Designing a minibinder against osmotically-inducible protein Y

This site on osmotically-inducible protein Y, from Pseudomonadota, poses a problem of mixed chemistry. A helix presents small side chains among lysines, while the loop after it exposes polar backbone, and an 87-residue minibinder has to accommodate both.

Target sequence: MDDAVITTKVKAAMVNEPSLKASDVKVETNKGTVRLSGFVGSKSEADKAAEIARSVKGVNDVKNDISVK

Starting binder: SNNLANITVSEATGRSRVRAIEEIVRLSRNEYDSPEDLEDIKRMIENILRNYEKMKPSRGRDEVIRALREALVELQRLIEERKRAAQ

A model of the two together, with the target as the first chain:
Amino acid sequence: MDDAVITTKVKAAMVNEPSLKASDVKVETNKGTVRLSGFVGSKSEADKAAEIARSVKGVNDVKNDISVK
Amino acid sequence: SNNLANITVSEATGRSRVRAIEEIVRLSRNEYDSPEDLEDIKRMIENILRNYEKMKPSRGRDEVIRALREALVELQRLIEERKRAAQ
Repeated sequence: MDDAVITTKVKAAMVNEPSLKASDVKVETNKGTVRLSGFVGSKSEADKAAEIARSVKGVNDVKNDISVK
Repeated sequence: SNNLANITVSEATGRSRVRAIEEIVRLSRNEYDSPEDLEDIKRMIENILRNYEKMKPSRGRDEVIRALREALVELQRLIEERKRAAQ
């Protein structure tokens, strides 16, 4: 699956999650590895973002570099 | 079970999600060649729209719904364009 398609699907899945509020999460994909970065309001949100990314078809690994502020 | 009707989308959250939807469309326009991948994204956006329609009415929700509907129109146009280009 193309990395750009994976990035798009991860972004869409995150829009569908009510607990991810006004967050600045960036999604980058390289050879099926998704890197998440940016800021969320809680550790629970950071964990949820990574869970969502792992659920997307074609995602082989998730690097969760989100900062909690 | 989590009831979508109890969810309120704040204006700040709605704005953030509108930007994400706009990015989805931009990526689809510039990075995708496959109509099949565009169909998958369109189905995901349709499902998201159905969920937002069940949420508590608010300006934040309504802005996201508008962006989702606009995205669906553009995704359908891209799918048709890519199918013609493959002929």

All structures and outcomes here are computed, not measured. Each candidate is built on the best design so far, and its substitutions are kept only if they improve on that design.

Grafting T13Y/N47Q onto the starting design greatly loosens its predicted grip. Binder Thr13, in helix 2, hydrogen-bonds to the backbone of target Ala22, whereas tyrosine bonds to that of Lys21. In binder helix 3, Gln47 loses asparagine's glancing contact with target Asn16. The ring may be too bulky beside the loop, but neither substitution is isolated.

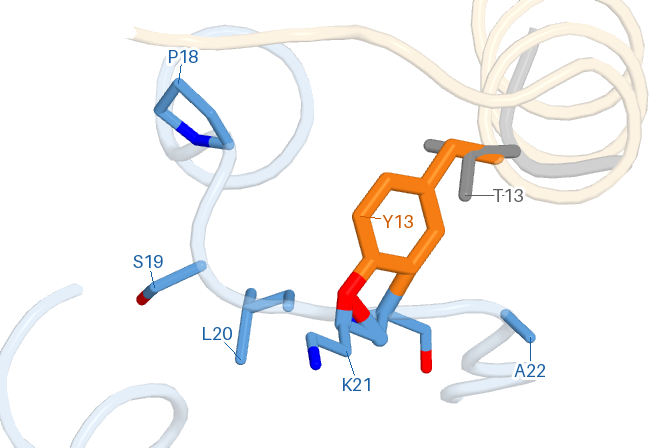
T13Y beside target Leu20, Lys21 and Ala22, with the old side chain gray, the new one orange and target residues blue. Dashes in these pictures mark polar contacts in a single prediction; a bond that most other predictions lack is treated as absent in the text.

For predicted binding, I24T is very harmful. Binder Ile24, in helix 2, rests against target Thr8, Lys11 and Ala12, while threonine reaches only Thr8. The smaller, polar side chain probably leaves this patch poorly covered.

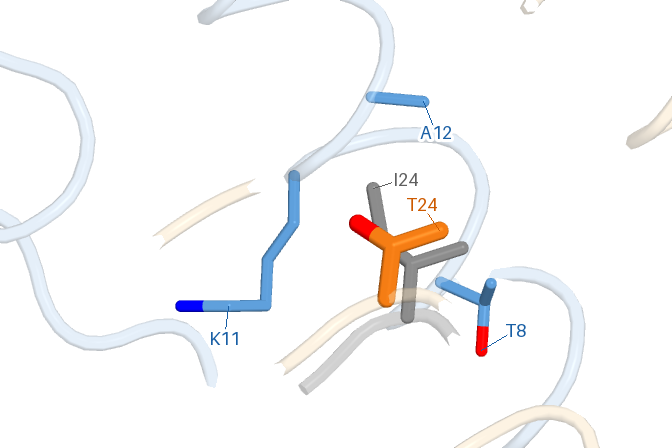
I24T with target Thr8, Lys11 and Ala12.

What S16P/E23I does is sharply reduce expected binding. In binder helix 2, Ser16 hydrogen-bonds to the backbone of target Ser23, and Glu23 forms a salt bridge with target Lys11. The candidate cannot be placed reliably. Proline may distort the helix and isoleucine cannot pair with a charge, so either could be responsible.

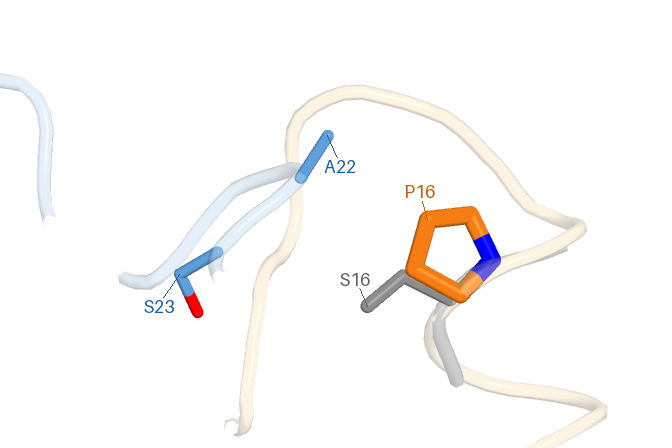
S16P laid onto the earlier design's pose, near target Ala22 and Ser23.

The binder bearing S16E is predicted to stick far worse than the best design so far. Glutamate keeps serine's bond to the backbone of target Ser23 and adds packing against Ala22 and Ser23, so local contacts do not explain the drop. Farther away, binder Tyr52 loses its bond to the backbone of target Val15, which may contribute.

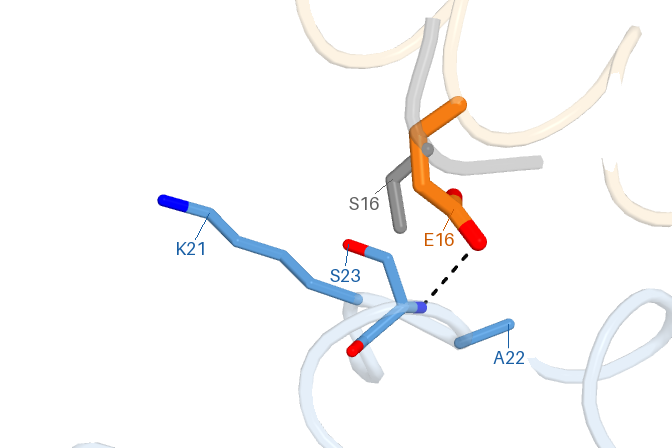
S16E with target Lys21, Ala22 and Ser23.

Grafting D40F/N51Q onto the best design so far greatly weakens its modelled grip. In binder helix 3, Asp40 pairs with target Lys9 and Asn51 hydrogen-bonds to target Asn16. Phenylalanine cannot form that salt bridge, and glutamine holds its amide farther out. No dependable bound structure emerges, and the two effects cannot be separated.

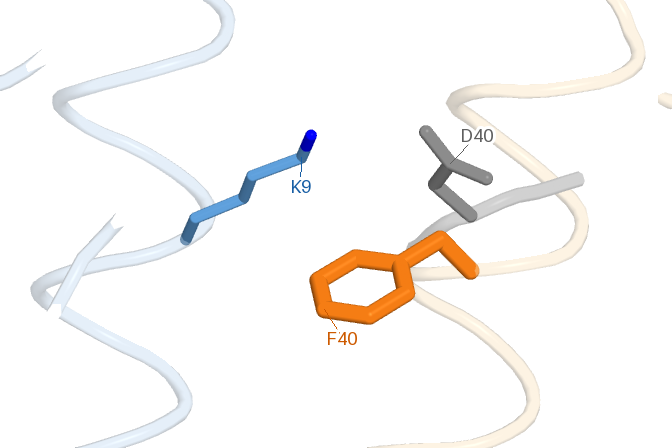
D40F beside target Lys9.

For predicted binding, S16Y is essentially inconsequential, so serine stays. Tyrosine gives up the bond to the backbone of target Ser23 and lies against Ser23 and Asp24. The new packing plausibly offsets the lost bond.

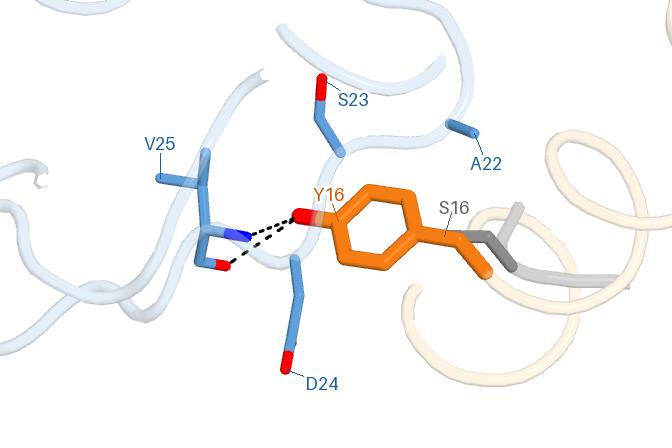
S16Y with target Ala22, Ser23, Asp24 and Val25.

What R17M/I21Y does is severely reduce computed binding. In binder helix 2, Arg17 hydrogen-bonds to the backbone of target Glu17, Pro18 and Leu20, while Ile21 touches target Val15. How the candidate sits is uncertain. Methionine lacks arginine's hydrogen-bond donors, and tyrosine may fit poorly against the valine.

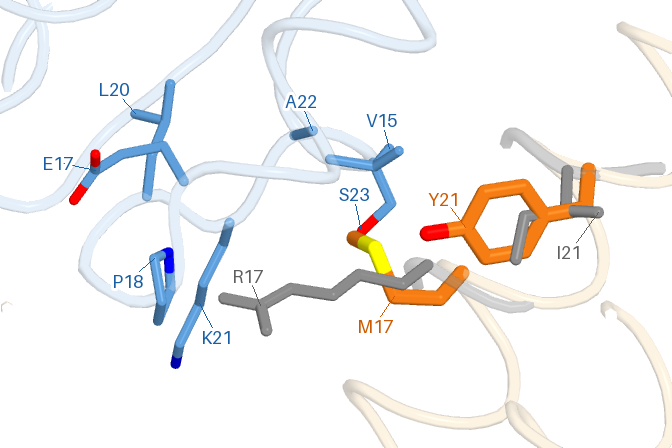
R17M/I21Y with target Val15, Glu17, Pro18 and Leu20.

The binder bearing T13V is expected to stick worse than the best design so far. Valine retains threonine's contact with target Lys21 but loses both the packing and the backbone bond at Ala22. Since the two side chains have nearly the same shape, the missing hydroxyl is the likely cause.

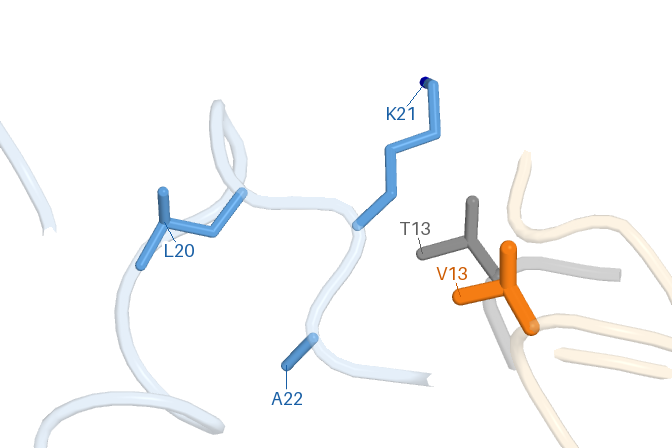
T13V with target Leu20, Lys21 and Ala22.

Adding I41W greatly loosens the predicted grip. Binder Ile41, in helix 3, fits against target Thr8 and Lys9, and with tryptophan there no convincing complex is found. The indole is probably too large for the space between the helices.

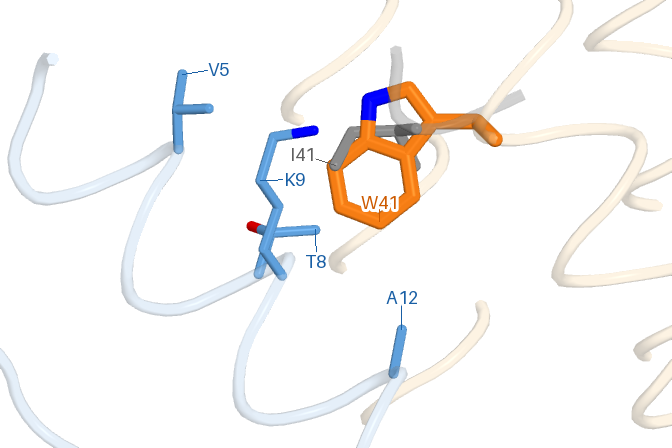
I41W among target Val5, Thr8, Lys9 and Ala12.

For modelled binding, R17W/I41V is harmful. Tryptophan trades arginine's bonds to the target loop for packing against Met14, Val15 and Leu20, while the shorter binder Val41 keeps target Thr8 but loses Lys9. Binder Ile21 and Leu27 also lose contacts. The new packing apparently cannot repay these combined losses.

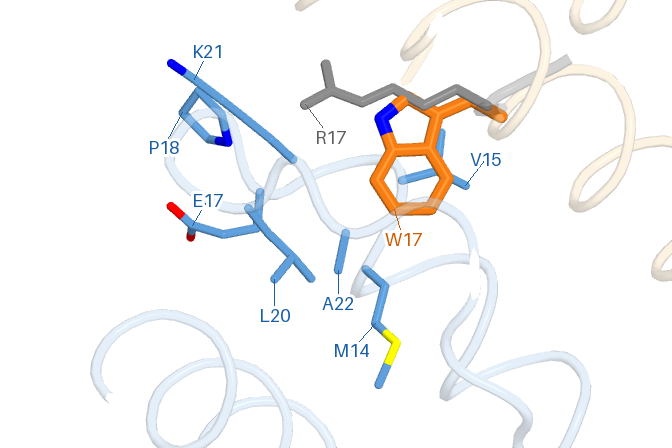
R17W with target Met14, Val15, Glu17, Pro18 and Leu20.

What R17F/Y52I does is cut predicted binding steeply. Phenylalanine touches target Val15 but makes none of arginine's loop bonds. In binder helix 3, Ile52 loses both the packing and the backbone bond that tyrosine makes with that same valine. Removing polar anchors from both helices probably explains the drop.

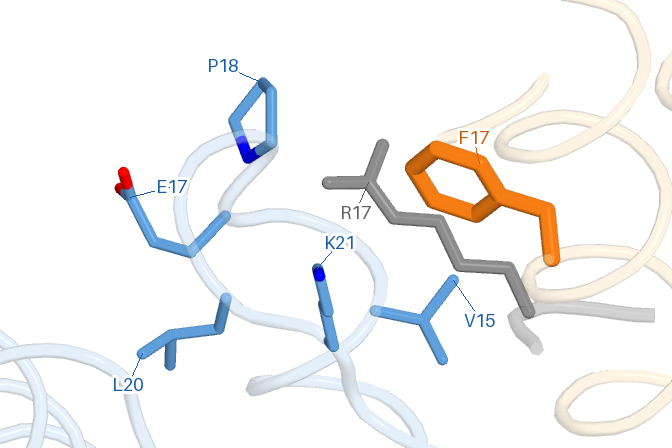
R17F with target Val15, Glu17, Pro18 and Leu20.

The binder bearing I48Q is predicted to stick far worse than the best design so far. Binder Ile48, in helix 3, covers target Ala12 and Asn16, whereas glutamine moves toward Val15 while keeping Asn16. New contacts elsewhere do not compensate, which suggests that a polar amide is a poor substitute for hydrocarbon over the alanine.

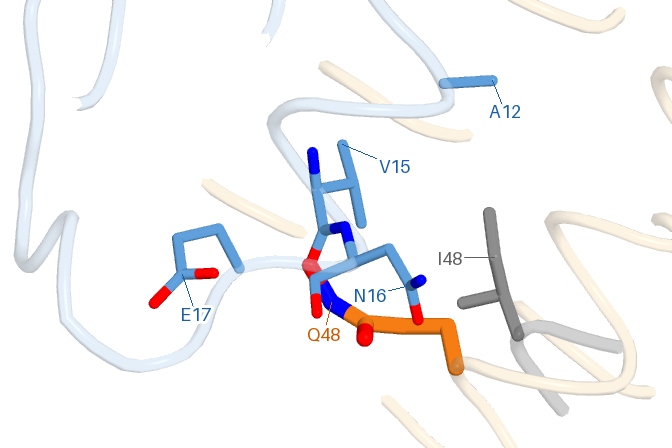
I48Q with target Ala12, Val15 and Asn16.

Grafting I21F onto the best design so far greatly loosens its computed grip. Phenylalanine meets target Val15 as isoleucine does, so that contact alone explains little. Binder Leu27 loses target Lys11, hinting that the ring disturbs the seating of helix 2.

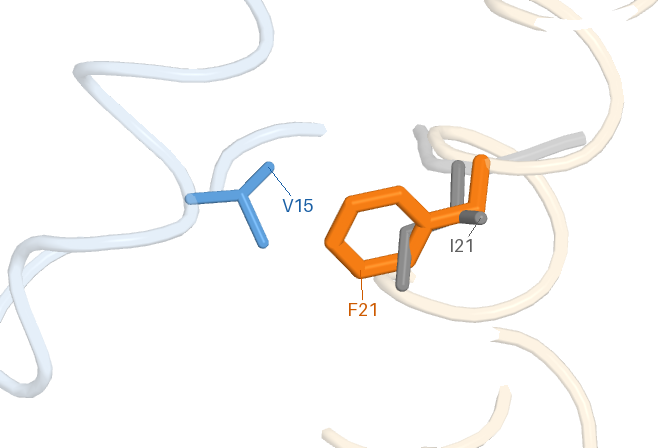
I21F beside target Val15.

For expected binding, I24Q/I41L is very harmful. The two binder isoleucines converge on target Thr8 and between them cover Lys9, Lys11 and Ala12. The candidate has no trustworthy placement. Polarity at binder position 24 may hurt, as I24T suggests, though leucine's different branching could also matter.

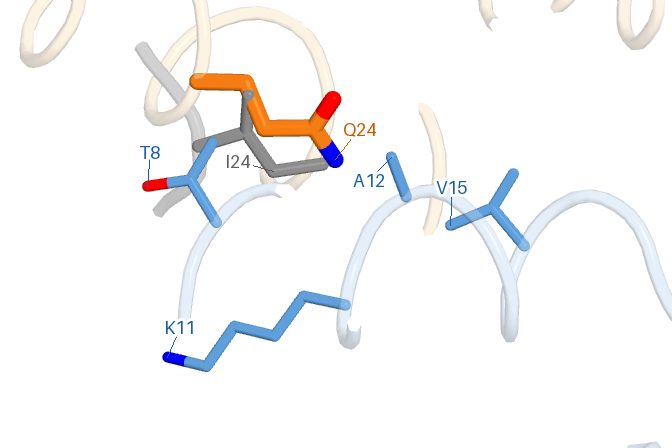
I24Q with target Thr8, Lys11, Ala12 and Val15.

What A71L does is boost predicted binding, and this candidate becomes the best design so far. Position 71 lies in binder helix 4, where neither alanine nor leucine makes lasting contact with the target. Direct contacts therefore do not explain the gain. Leucine may fill out the binder's own core and steady the helices that face the target.

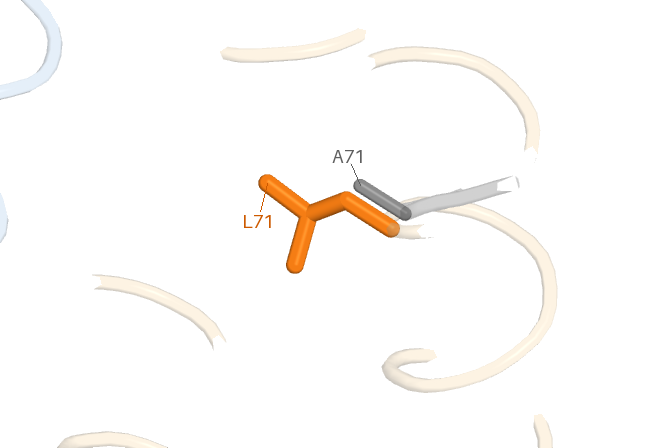
A71L, with no target residue close enough to be drawn.

The binder bearing L27A/I48F is predicted to stick far worse than the A71L design. Binder Leu27, in helix 2, lies against target Thr7 and Lys11, while alanine only grazes Thr8. Binder Phe48 keeps target Ala12 and Asn16 and adds Ala13, but the binder shifts, and its Glu23 and Tyr32 lose contacts. Removing bulk in one place and adding it in another may tilt the interface.

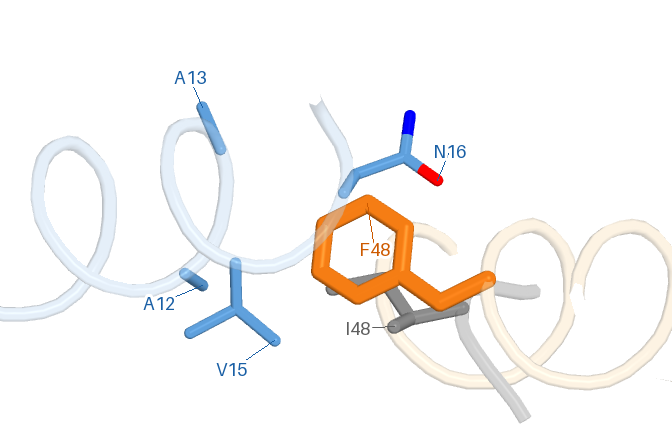
I48F with target Ala12, Ala13, Val15 and Asn16.

Grafting T13E/N51L onto the best design so far greatly weakens its modelled grip. Binder Glu13 loses threonine's contact with target Lys21 and its bond to the Ala22 backbone. Binder Leu51 merely brushes target Asn16, where asparagine makes a hydrogen bond. Either lost bond could contribute.

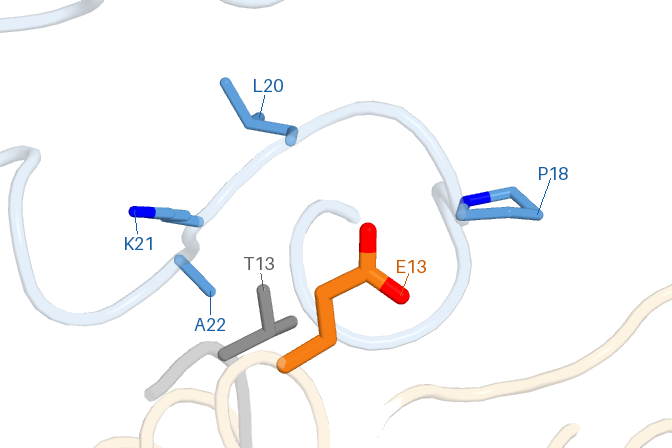
T13E with target Pro18, Leu20, Lys21 and Ala22.

For predicted binding, R17Q/Y32I is beneficial, and both substitutions are carried forward with A71L. Binder Gln17 keeps arginine's backbone bonds to target Glu17 and Leu20, gives up Pro18, and adds bonds to the Val15 and Ala22 backbone, along with packing against Val15. An amide both donates and accepts hydrogen bonds, which may suit exposed backbone. Nearby, binder Ser16 takes over the bond to target Ala22 from binder Thr13.

In a binder loop, Ile32 covers target Ala4, Val5 and Thr8 as tyrosine does, though without the hydrogen bond to Thr8. Neither substitution is tested alone, so the credit belongs to the pair.

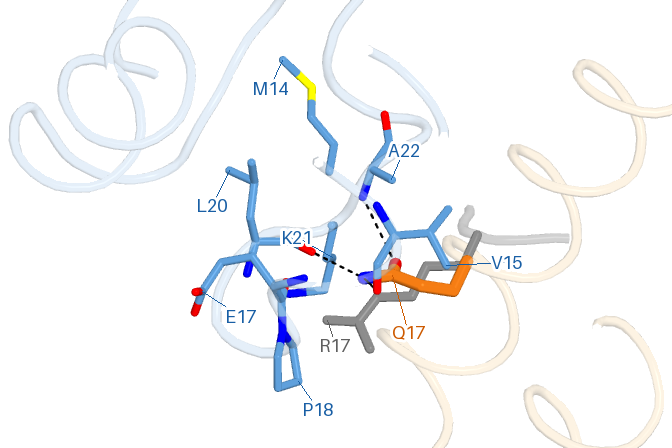
R17Q with target Val15, Glu17, Pro18, Leu20 and Ala22.

What A20N does is reduce computed binding. Binder Ala20, in helix 2, sits against target Ala22, whereas asparagine only skims Lys11, Val15 and Val25. Binder Gln17 also exchanges its backbone bond to target Ala22 for one to Met14. The larger, polar side chain probably disrupts a close fit.

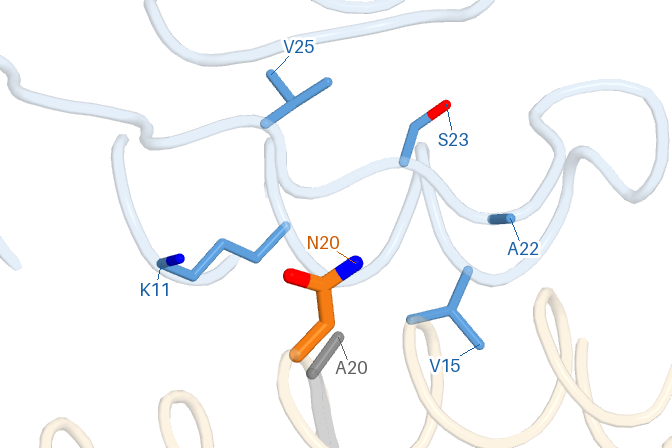
A20N with target Lys11, Val15, Ala22 and Val25.

The best design overall carries R17Q/Y32I/A71L. It is predicted to bind far better than the start, and its interface is modelled with confidence.

Final binder: SNNLANITVSEATGRSQVRAIEEIVRLSRNEIDSPEDLEDIKRMIENILRNYEKMKPSRGRDEVIRALRELLVELQRLIEERKRAAQ

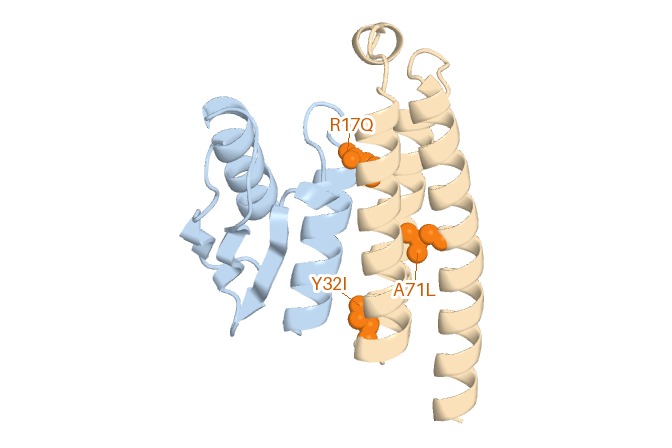
The final complex, with the target pale blue, the binder pale orange and the R17Q/Y32I/A71L side chains as orange spheres.

Along the target helix, the predictions favor medium-sized aliphatic side chains. Binder Ile21, Ile24, Leu27, Ile41, Met44 and Ile48 cover the face running from target Thr8 to Asn16, and binder Ile32 extends that cover to target Ala4 and Val5. At the edges, the favored design keeps binder Asp40 paired with target Lys9, binder Asn51 bonded to target Asn16, and binder Tyr52 bonded to the backbone of target Val15.

Around the target loop, the predictions favor hydrogen bonds to backbone, supplied by binder Gln17 (introduced together with Ile32) and Ser16, although tyrosine is tolerated at 16. They also favor threonine at binder position 13, a small alanine at 20 and, away from the interface, leucine at 71. They disfavor aromatic rings at 21 and 41, polar side chains at 24 and 48, glutamate at 16, and combinations that leave position 17 hydrophobic.